The target was a phosphopantetheine-binding protein from Actinomycetes.

Target sequence: MSVEELARLVAGVWAELLGVEVGVDDDFYGLGGHSLIAVRTAARLRAELGLRVPVRVIMENPTPNALAALLADAVASAAR

Starting nanobody, numbered sequentially rather than by an antibody scheme: QVQLVESGGGLVQPGGSLRLSCVASGFTFSLGYVNWFRQAPGKEREFVAGVSGVDSYTYYADSVKGRFTVSRDDAKNTVYLQMNSLKPEDTGVYYCKRWYVEDWSELWGQGTQVTVSS

The predicted pose of the binder on its target:
């Protein structure tokens, strides 16, 4: 998946969990995100991508674009 | 061992420009994913902008959109942050950072000071 596709996936996950529309540059904390939402995000990323992403990493990459850039590297690394 | 080294900081007047560099050195072929952060005195470190390793996709914090541009030169293992229309609020130490996705460890540079003042 491209970074752009991954950013839309993340934004979609956060939109579902937070109950609001989420743009790919919207800040997780400004949308009402917190550690419990990050835990649910990690579970969804494991289900959708097969990646085990620590909650800390999700909370420290707080826009769909920032997190997606990291996820793209992780997907590429796992495929090797 | 890979190191990240930032450079290009300095003193500049409001409205001015600077270009920061983040150079990877050591035994590596690629920078991959890189983010820029900044920290003003008495404040927490905040995300500024970044670029992916896979697609060279760039992304920005709202406070810098339209003023800052990230780019990369993989031949030089370098990521750049072009900062235009600088404001006093942009003052701080600028860091580049990446995650190692294999074990989720972090790699930070040592930082470069940017001061925007008349």
């Amino acid at each position: 998946m491209s970074v752009e596709e991954l950013a839309r996936l993340v934004a979609g996950v956060w939109a579902e969990l937070l109950g609001v529309e989420v743009g790919v540059d919207d800040d997780f904390y400004g949308l009402g995100g917190h550690s419990l939402i990050a835990v649910r995000t990690a579970a969804r990323l494991r289900a959708e991508l097969g990646l085990r992403v620590p909650v800390r990493v999700i909370m420290e990459n707080p826009t769909p674009n920032a997190l997606a850039a990291l996820l793209a590297d992780a997907v590429a690394s796992a495929a090797r | 061992q890979v190191q990240l080294v930032e450079s290009g900081g300095g003193l500049v007047q409001p409205g001015g420009s600077l270009r920061l560099s983040c150079v990877a050195s050591g035994f590596t072929f690629s920078l991959g994913y890189v983010n820029w952060f900044r920290q003003a005195p008495g404040k927490e470190r905040e995300f500024v902008a970044g670029v992916s390793g896979v697609d060279s996709y760039t992304y920005y914090a709202d406070s810098v959109k339209g003023r800052f541009t990230v780019s990369r030169d993989d031949a030089k293992n370098t990521v750049y942050l072009q900062m235009n229309s600088l404001k006093p609020e942009d003052t701080g130490v600028y860091y580049c950072k990446r995650w190692y996705v294999e074990d989720w460890s972090e790699l930070w540079g040592q930082g470069t000071q940017v001061t925007v003042s008349s």

All structures and binding outcomes here were predicted by computation, and none was measured.

The first design made the change V101P in the binder's CDR3 and underperformed the starting nanobody in silico. Valine had rested against target L70, D73 and A74, whereas the proline version could not be placed reliably on the target. Proline restricts the backbone and may have distorted the loop. The start remained the reference, the best design so far and the base for further changes.

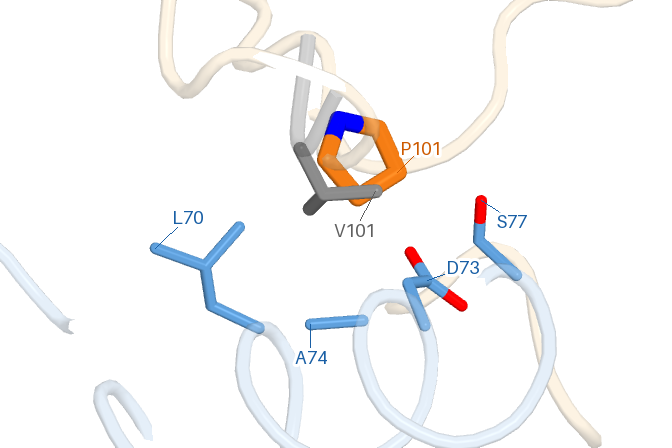
V101P near target L70, D73 and A74, with the old side chain gray, the new one orange and target residues blue. Only one of the repeated predictions is pictured each time, with dashes for its possible hydrogen bonds; the text goes by what most predictions agree on, which may be fewer bonds.

Y33F/V54T/Y59G, spanning CDR1 and CDR2, came out level with the reference and was not kept. Without its hydroxyl, binder residue 33 still touched target A69 and L70 but lost a hydrogen bond to N61. T54 traded packing for a hydrogen bond to target D73, while G59 gave up target N65, A66 and A69. Gains and losses may have cancelled.

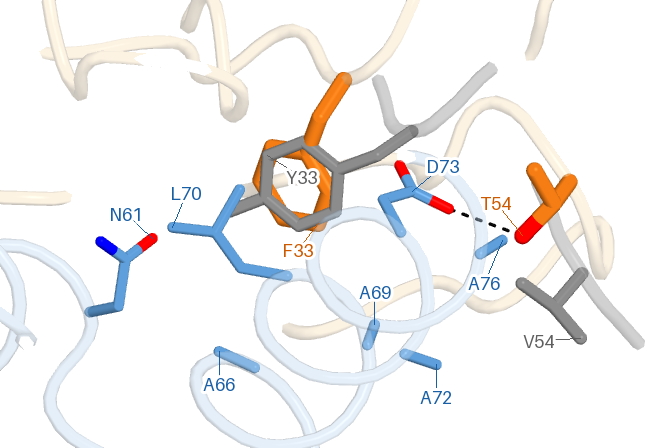
Y33F and V54T among target N61, A69, L70 and D73.

With W104Y/E106D in CDR3, the design outperformed the reference in silico and replaced it. Tyrosine stayed against target P54, V57 and L70 but lost tryptophan's hydrogen bond to the R52 backbone. The shorter D106 preserved the salt bridge to target R56, and the binder's framework F37 gained contact with target E60. These contacts did not clearly explain the improvement.

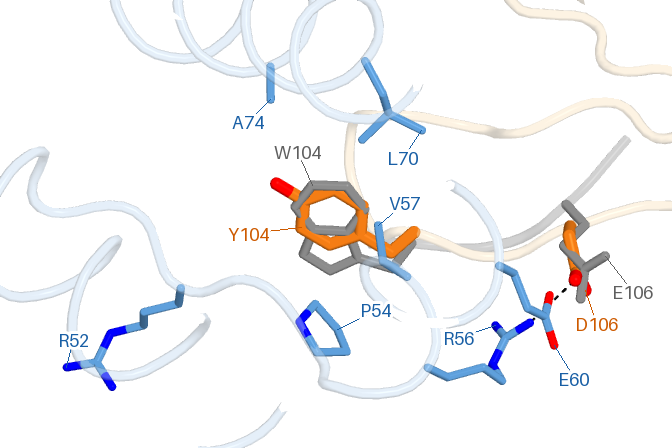
W104Y and E106D beside target P54, R56, V57 and E60.

Y33R/W99Y/S105D underperformed by a wide margin. Binder Y33 and W99 had both lain against target L70, while S105 had no stable partner. No dependable complex emerged for the new sequence, so the damage could not be traced to one change.

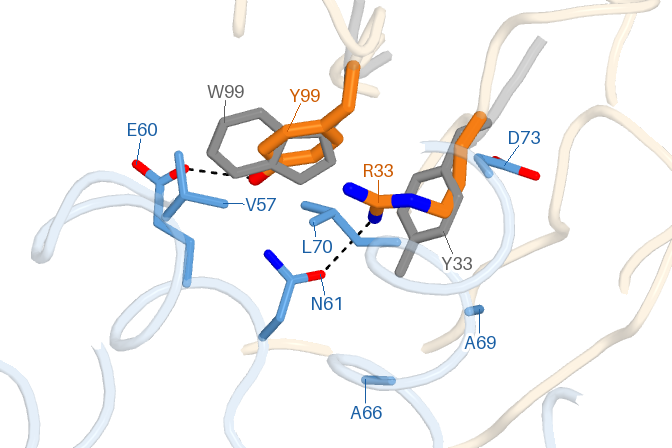
Y33R and W99Y near target V57, E60, N61 and L70.

W99Y alone outperformed the reference and was carried forward. The smaller CDR3 ring gave up target R56, still covered V57 and L70, and added a hydrogen bond to E60. Tyrosine probably suited this boundary between nonpolar and polar surface, which pointed to the other two changes as the source of the previous setback.

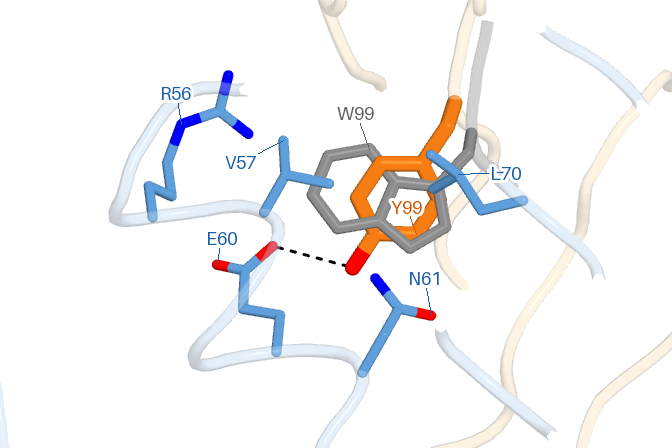
W99Y with target R56, V57, E60 and L70.

Next came L31T/Y33V/Y104W, which outperformed in silico and became the reference. In CDR1, T31 only grazed target D73. V33 lost tyrosine's hydrogen bonds to target N61 and A66 but kept A69 and L70, and its backbone bonded to D73. The restored W104 again reached target A74 and the R52 backbone, while binder Y99 picked up a hydrogen bond to target N61, perhaps making up for the one lost.

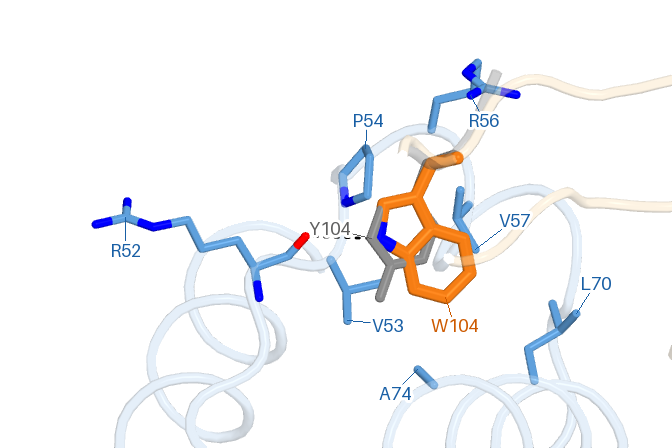
Y104W among target R52, V53, P54, V57, L70 and A74.

T31H/V101N underperformed the new reference. H31 found no lasting partner, while N101 added hydrogen bonds to target D73 and S77. Binder V33 and E102 lost their own bonds to those residues, so the new ones may not have repaid the cost of taking a polar amide out of water.

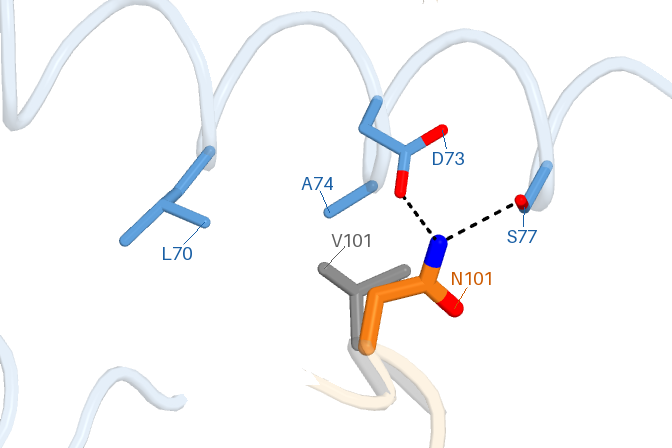
V101N beside target D73, A74 and S77.

Y57F, in CDR2, made no appreciable difference and was set aside. The ring still lay against target V3 and N65, suggesting that the lost hydrogen bond to N65 had contributed little.

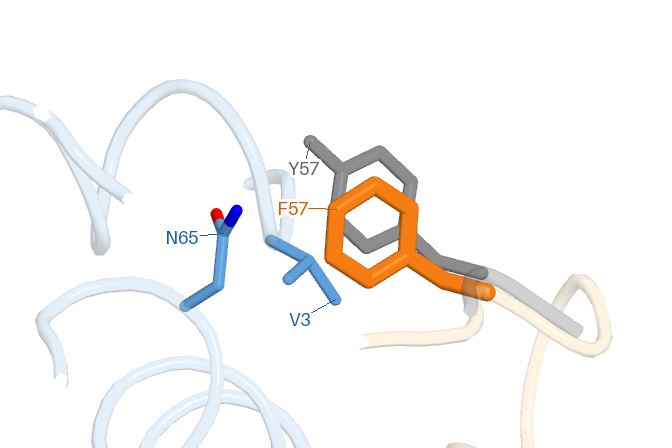
Y57F next to target V3 and N65.

The pair V33Y/Y100F underperformed heavily. Tyrosine at 33 recovered hydrogen bonds to target N61 and the A66 backbone but lost the backbone bond to D73. Neither ring at binder position 100 engaged the target consistently. The contacts gave little reason for so large a drop.

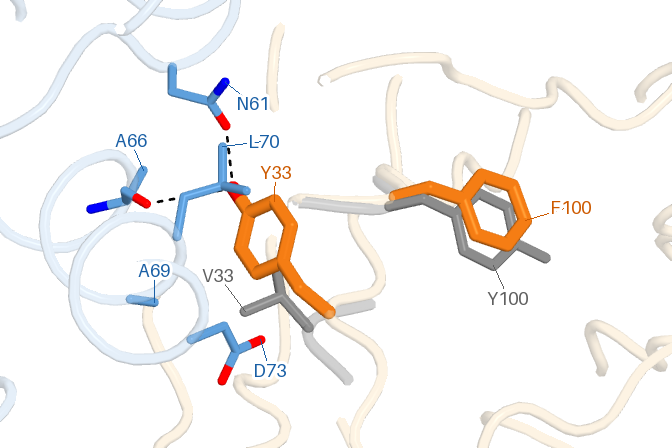
V33Y and Y100F with target N61, A66, A69, L70 and D73.

V33R/Y99V/W104F also underperformed severely in silico. R33 put a long, charged side chain on target L70 and lost A69. V99 gave up the hydrogen bonds to target E60 and N61 and scarcely reached L70. F104, lacking tryptophan's ring NH, lost the bond to the target R52 backbone, along with the A74 contact. Any of the three could have hurt.

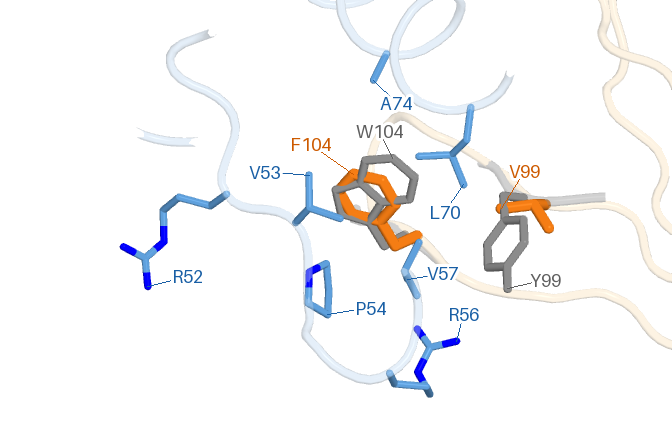
W104F and Y99V near target R52, P54, V57, L70 and A74.

A design carrying G53P/Y59N/V101I underperformed the reference. In CDR2, P53 made no sustained contact, and both N59 and binder S52 lost touch with target A69. In CDR3, the larger I101 extended to target S77. A stiffer CDR2 or thinner cover over A69 might have been responsible.

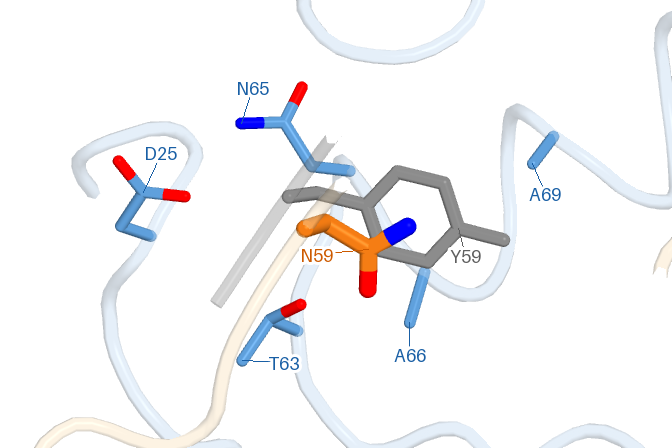
Y59N beside target N65, A66 and A69.

Combining V33Y/D55E gave a design that underperformed by far. Y33 kept target A69 and L70 without the backbone bond to D73, and E55 in CDR2 lost a faint contact with target S2 and V3. Suspicion fell on V33Y, now shared by two steep declines.

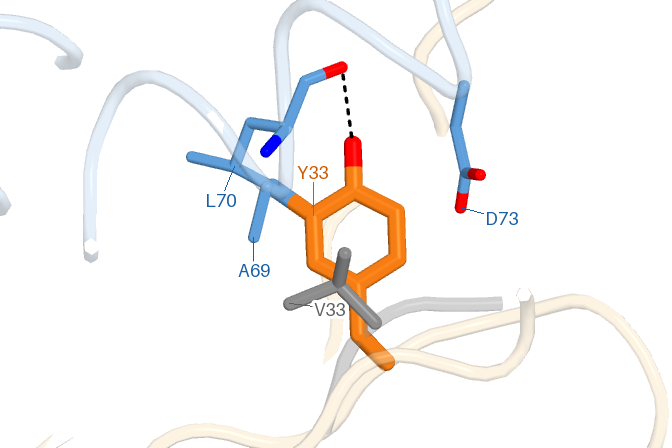
V33Y against target A69, L70 and D73.

G53K/D55E/Y57F, all in CDR2, roughly matched the reference and was not adopted. K53 merely brushed target D73, E55 stayed at the fringe near target S2 and V3, and F57 retained its ring contacts. D55E was therefore tolerable, at least in this company.

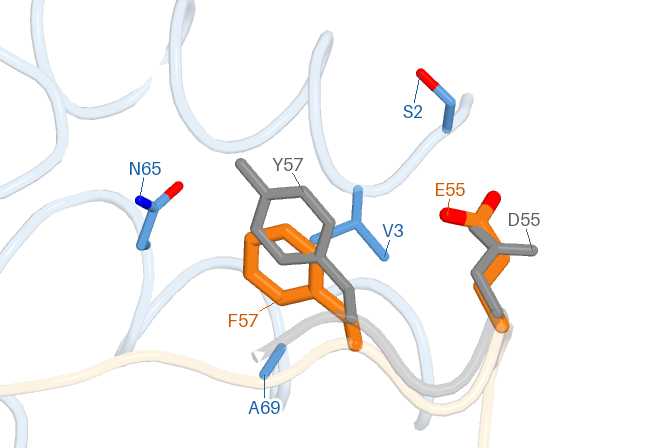
Y57F and D55E near target S2, V3 and N65.

Y57L/Y99R underperformed markedly in silico. Leucine held on to target V3 but lost N65. R99 formed a salt bridge with target E60, yet lost the hydrogen bond to N61 and brought its positive charge close to R56. Binder W104 also slipped off target L70. With opposite target charges side by side, attracting one may have meant repelling the other.

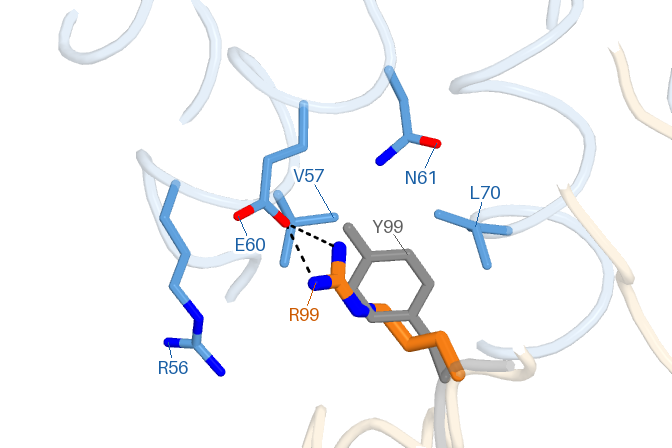
Y99R among target R56, V57, E60 and N61.

On its own, G53K performed about as well as the reference, which stayed in place. Lysine formed a salt bridge with target D73 but also approached the positive R80, and binder V33 lost its backbone bond to D73. Those effects may have balanced out.

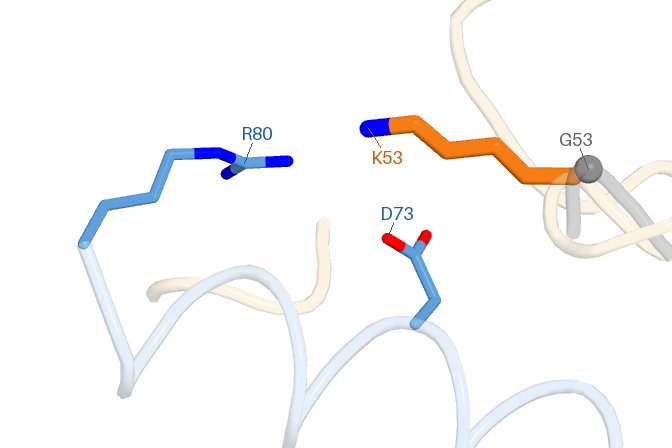
G53K with target D73 and R80.

The D55N/Y99D design underperformed. N55 had no persistent contact. D99 mirrored the earlier arginine, pairing with target R56 while sitting near the like-charged E60, and it lost V57 and tyrosine's hydrogen bonds. A neutral ring seemed to fit here better than either charge, though neither charge was tested alone.

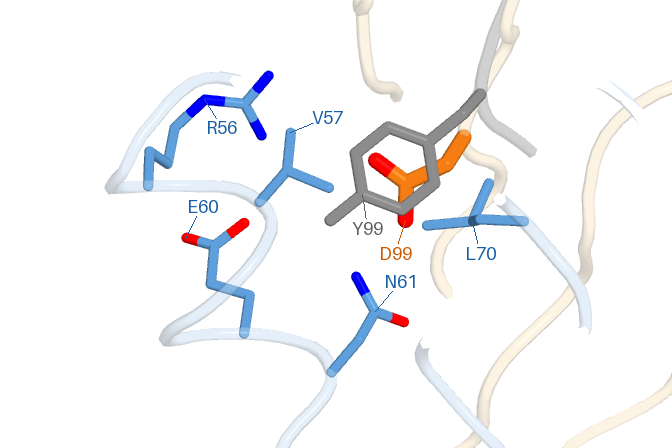
Y99D among target R56, V57, E60 and L70.

V33Y by itself greatly underperformed in silico, so this change was enough to account for the earlier drops that included it. Both side chains contacted target A69 and L70. The backbone bond to target D73 disappeared, but G53K had shed that bond without harm, leaving the result largely unexplained by contacts. The bulkier ring may have fitted poorly in an interface that now held both Y99 and W104 of the binder.

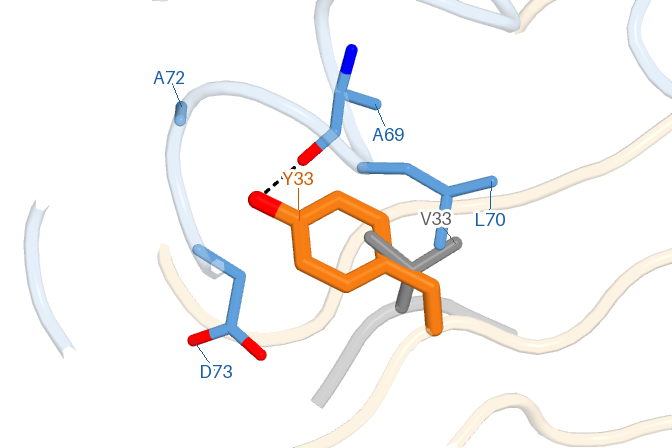
V33Y beside target A69, L70, A72 and D73.

In CDR3, V101T/W104I underperformed by a large margin. T101 retained only target A74. Tryptophan had spread across target V53, P54, V57, L70 and A74, whereas isoleucine just skimmed P54 and R56, with the hydrogen bonds to R52 and R56 gone. Losing that broad ring was the likeliest cause.

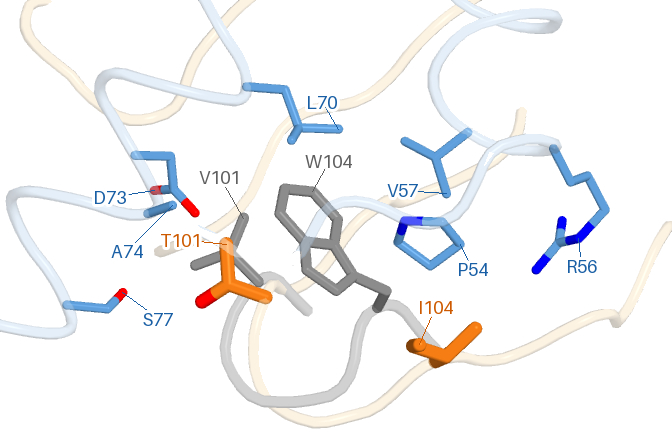
W104I and V101T near target P54, R56, V57, L70 and A74.

F29L/G53K/Y57F outperformed the reference in silico and was kept. K53 made a salt bridge with target D73, F57 stayed on target V3 and N65 without its hydrogen bond, and binder V33 lost its backbone bond to D73. Position 29 in CDR1 had no regular target contact before or after. Since G53K and Y57F had each been neutral alone, the gain could have come from an indirect effect of F29L or from the combination.

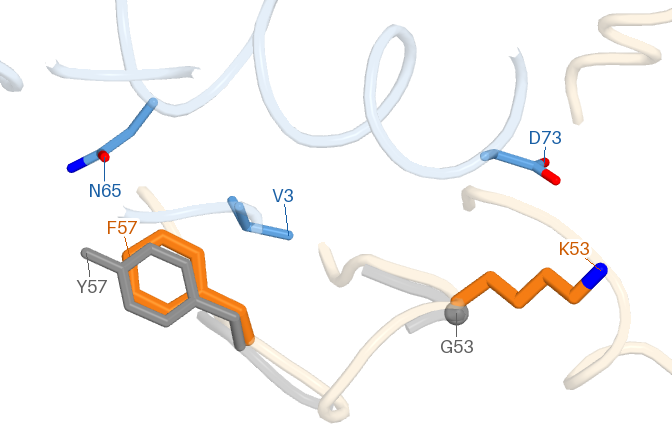
Y57F and G53K with target V3, N65 and D73.

That design was the best overall. It carried F29L/Y33V/G53K/Y57F/W99Y/E106D, far outperformed the start in silico and had a confidently predicted interface.

Final sequence: QVQLVESGGGLVQPGGSLRLSCVASGFTLSTGVVNWFRQAPGKEREFVAGVSKVDSFTYYADSVKGRFTVSRDDAKNTVYLQMNSLKPEDTGVYYCKRYYVEDWSDLWGQGTQVTVSS

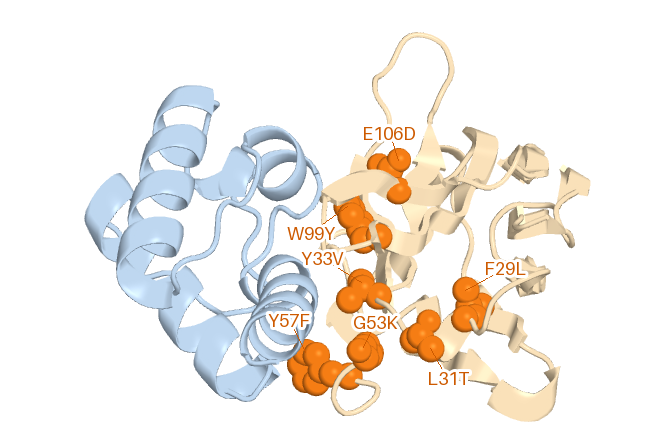
The final complex, with the target pale blue, the binder pale orange and side chains that differ from the start as orange spheres.

Taken together, the predictions favored a binder that covered the target's nonpolar helical surface around V57, A69 and L70 with side chains of well-matched size. At binder position 33, compact valine was strongly preferred to tyrosine in the later designs. Position 99 did best with tyrosine, which combined packing with hydrogen bonds to target E60 and N61. Position 104 appeared to need an aromatic ring, with tryptophan reaching furthest and tyrosine also workable, and nothing tried at 101 improved on valine.

Around that core, the best design paired binder K53, K65, K97 and D106 with target D73, D25, E60 and R56, respectively, and laid the rings of binder F57 and Y59 over target N65. This rim was more forgiving, especially at binder positions 53, 55 and 57. The predictions argued against proline at 101 and a return to tyrosine at 33. Less directly, because they were tried only alongside other changes, they also disfavored arginine at 33, a charged or small residue at 99, and isoleucine at 104.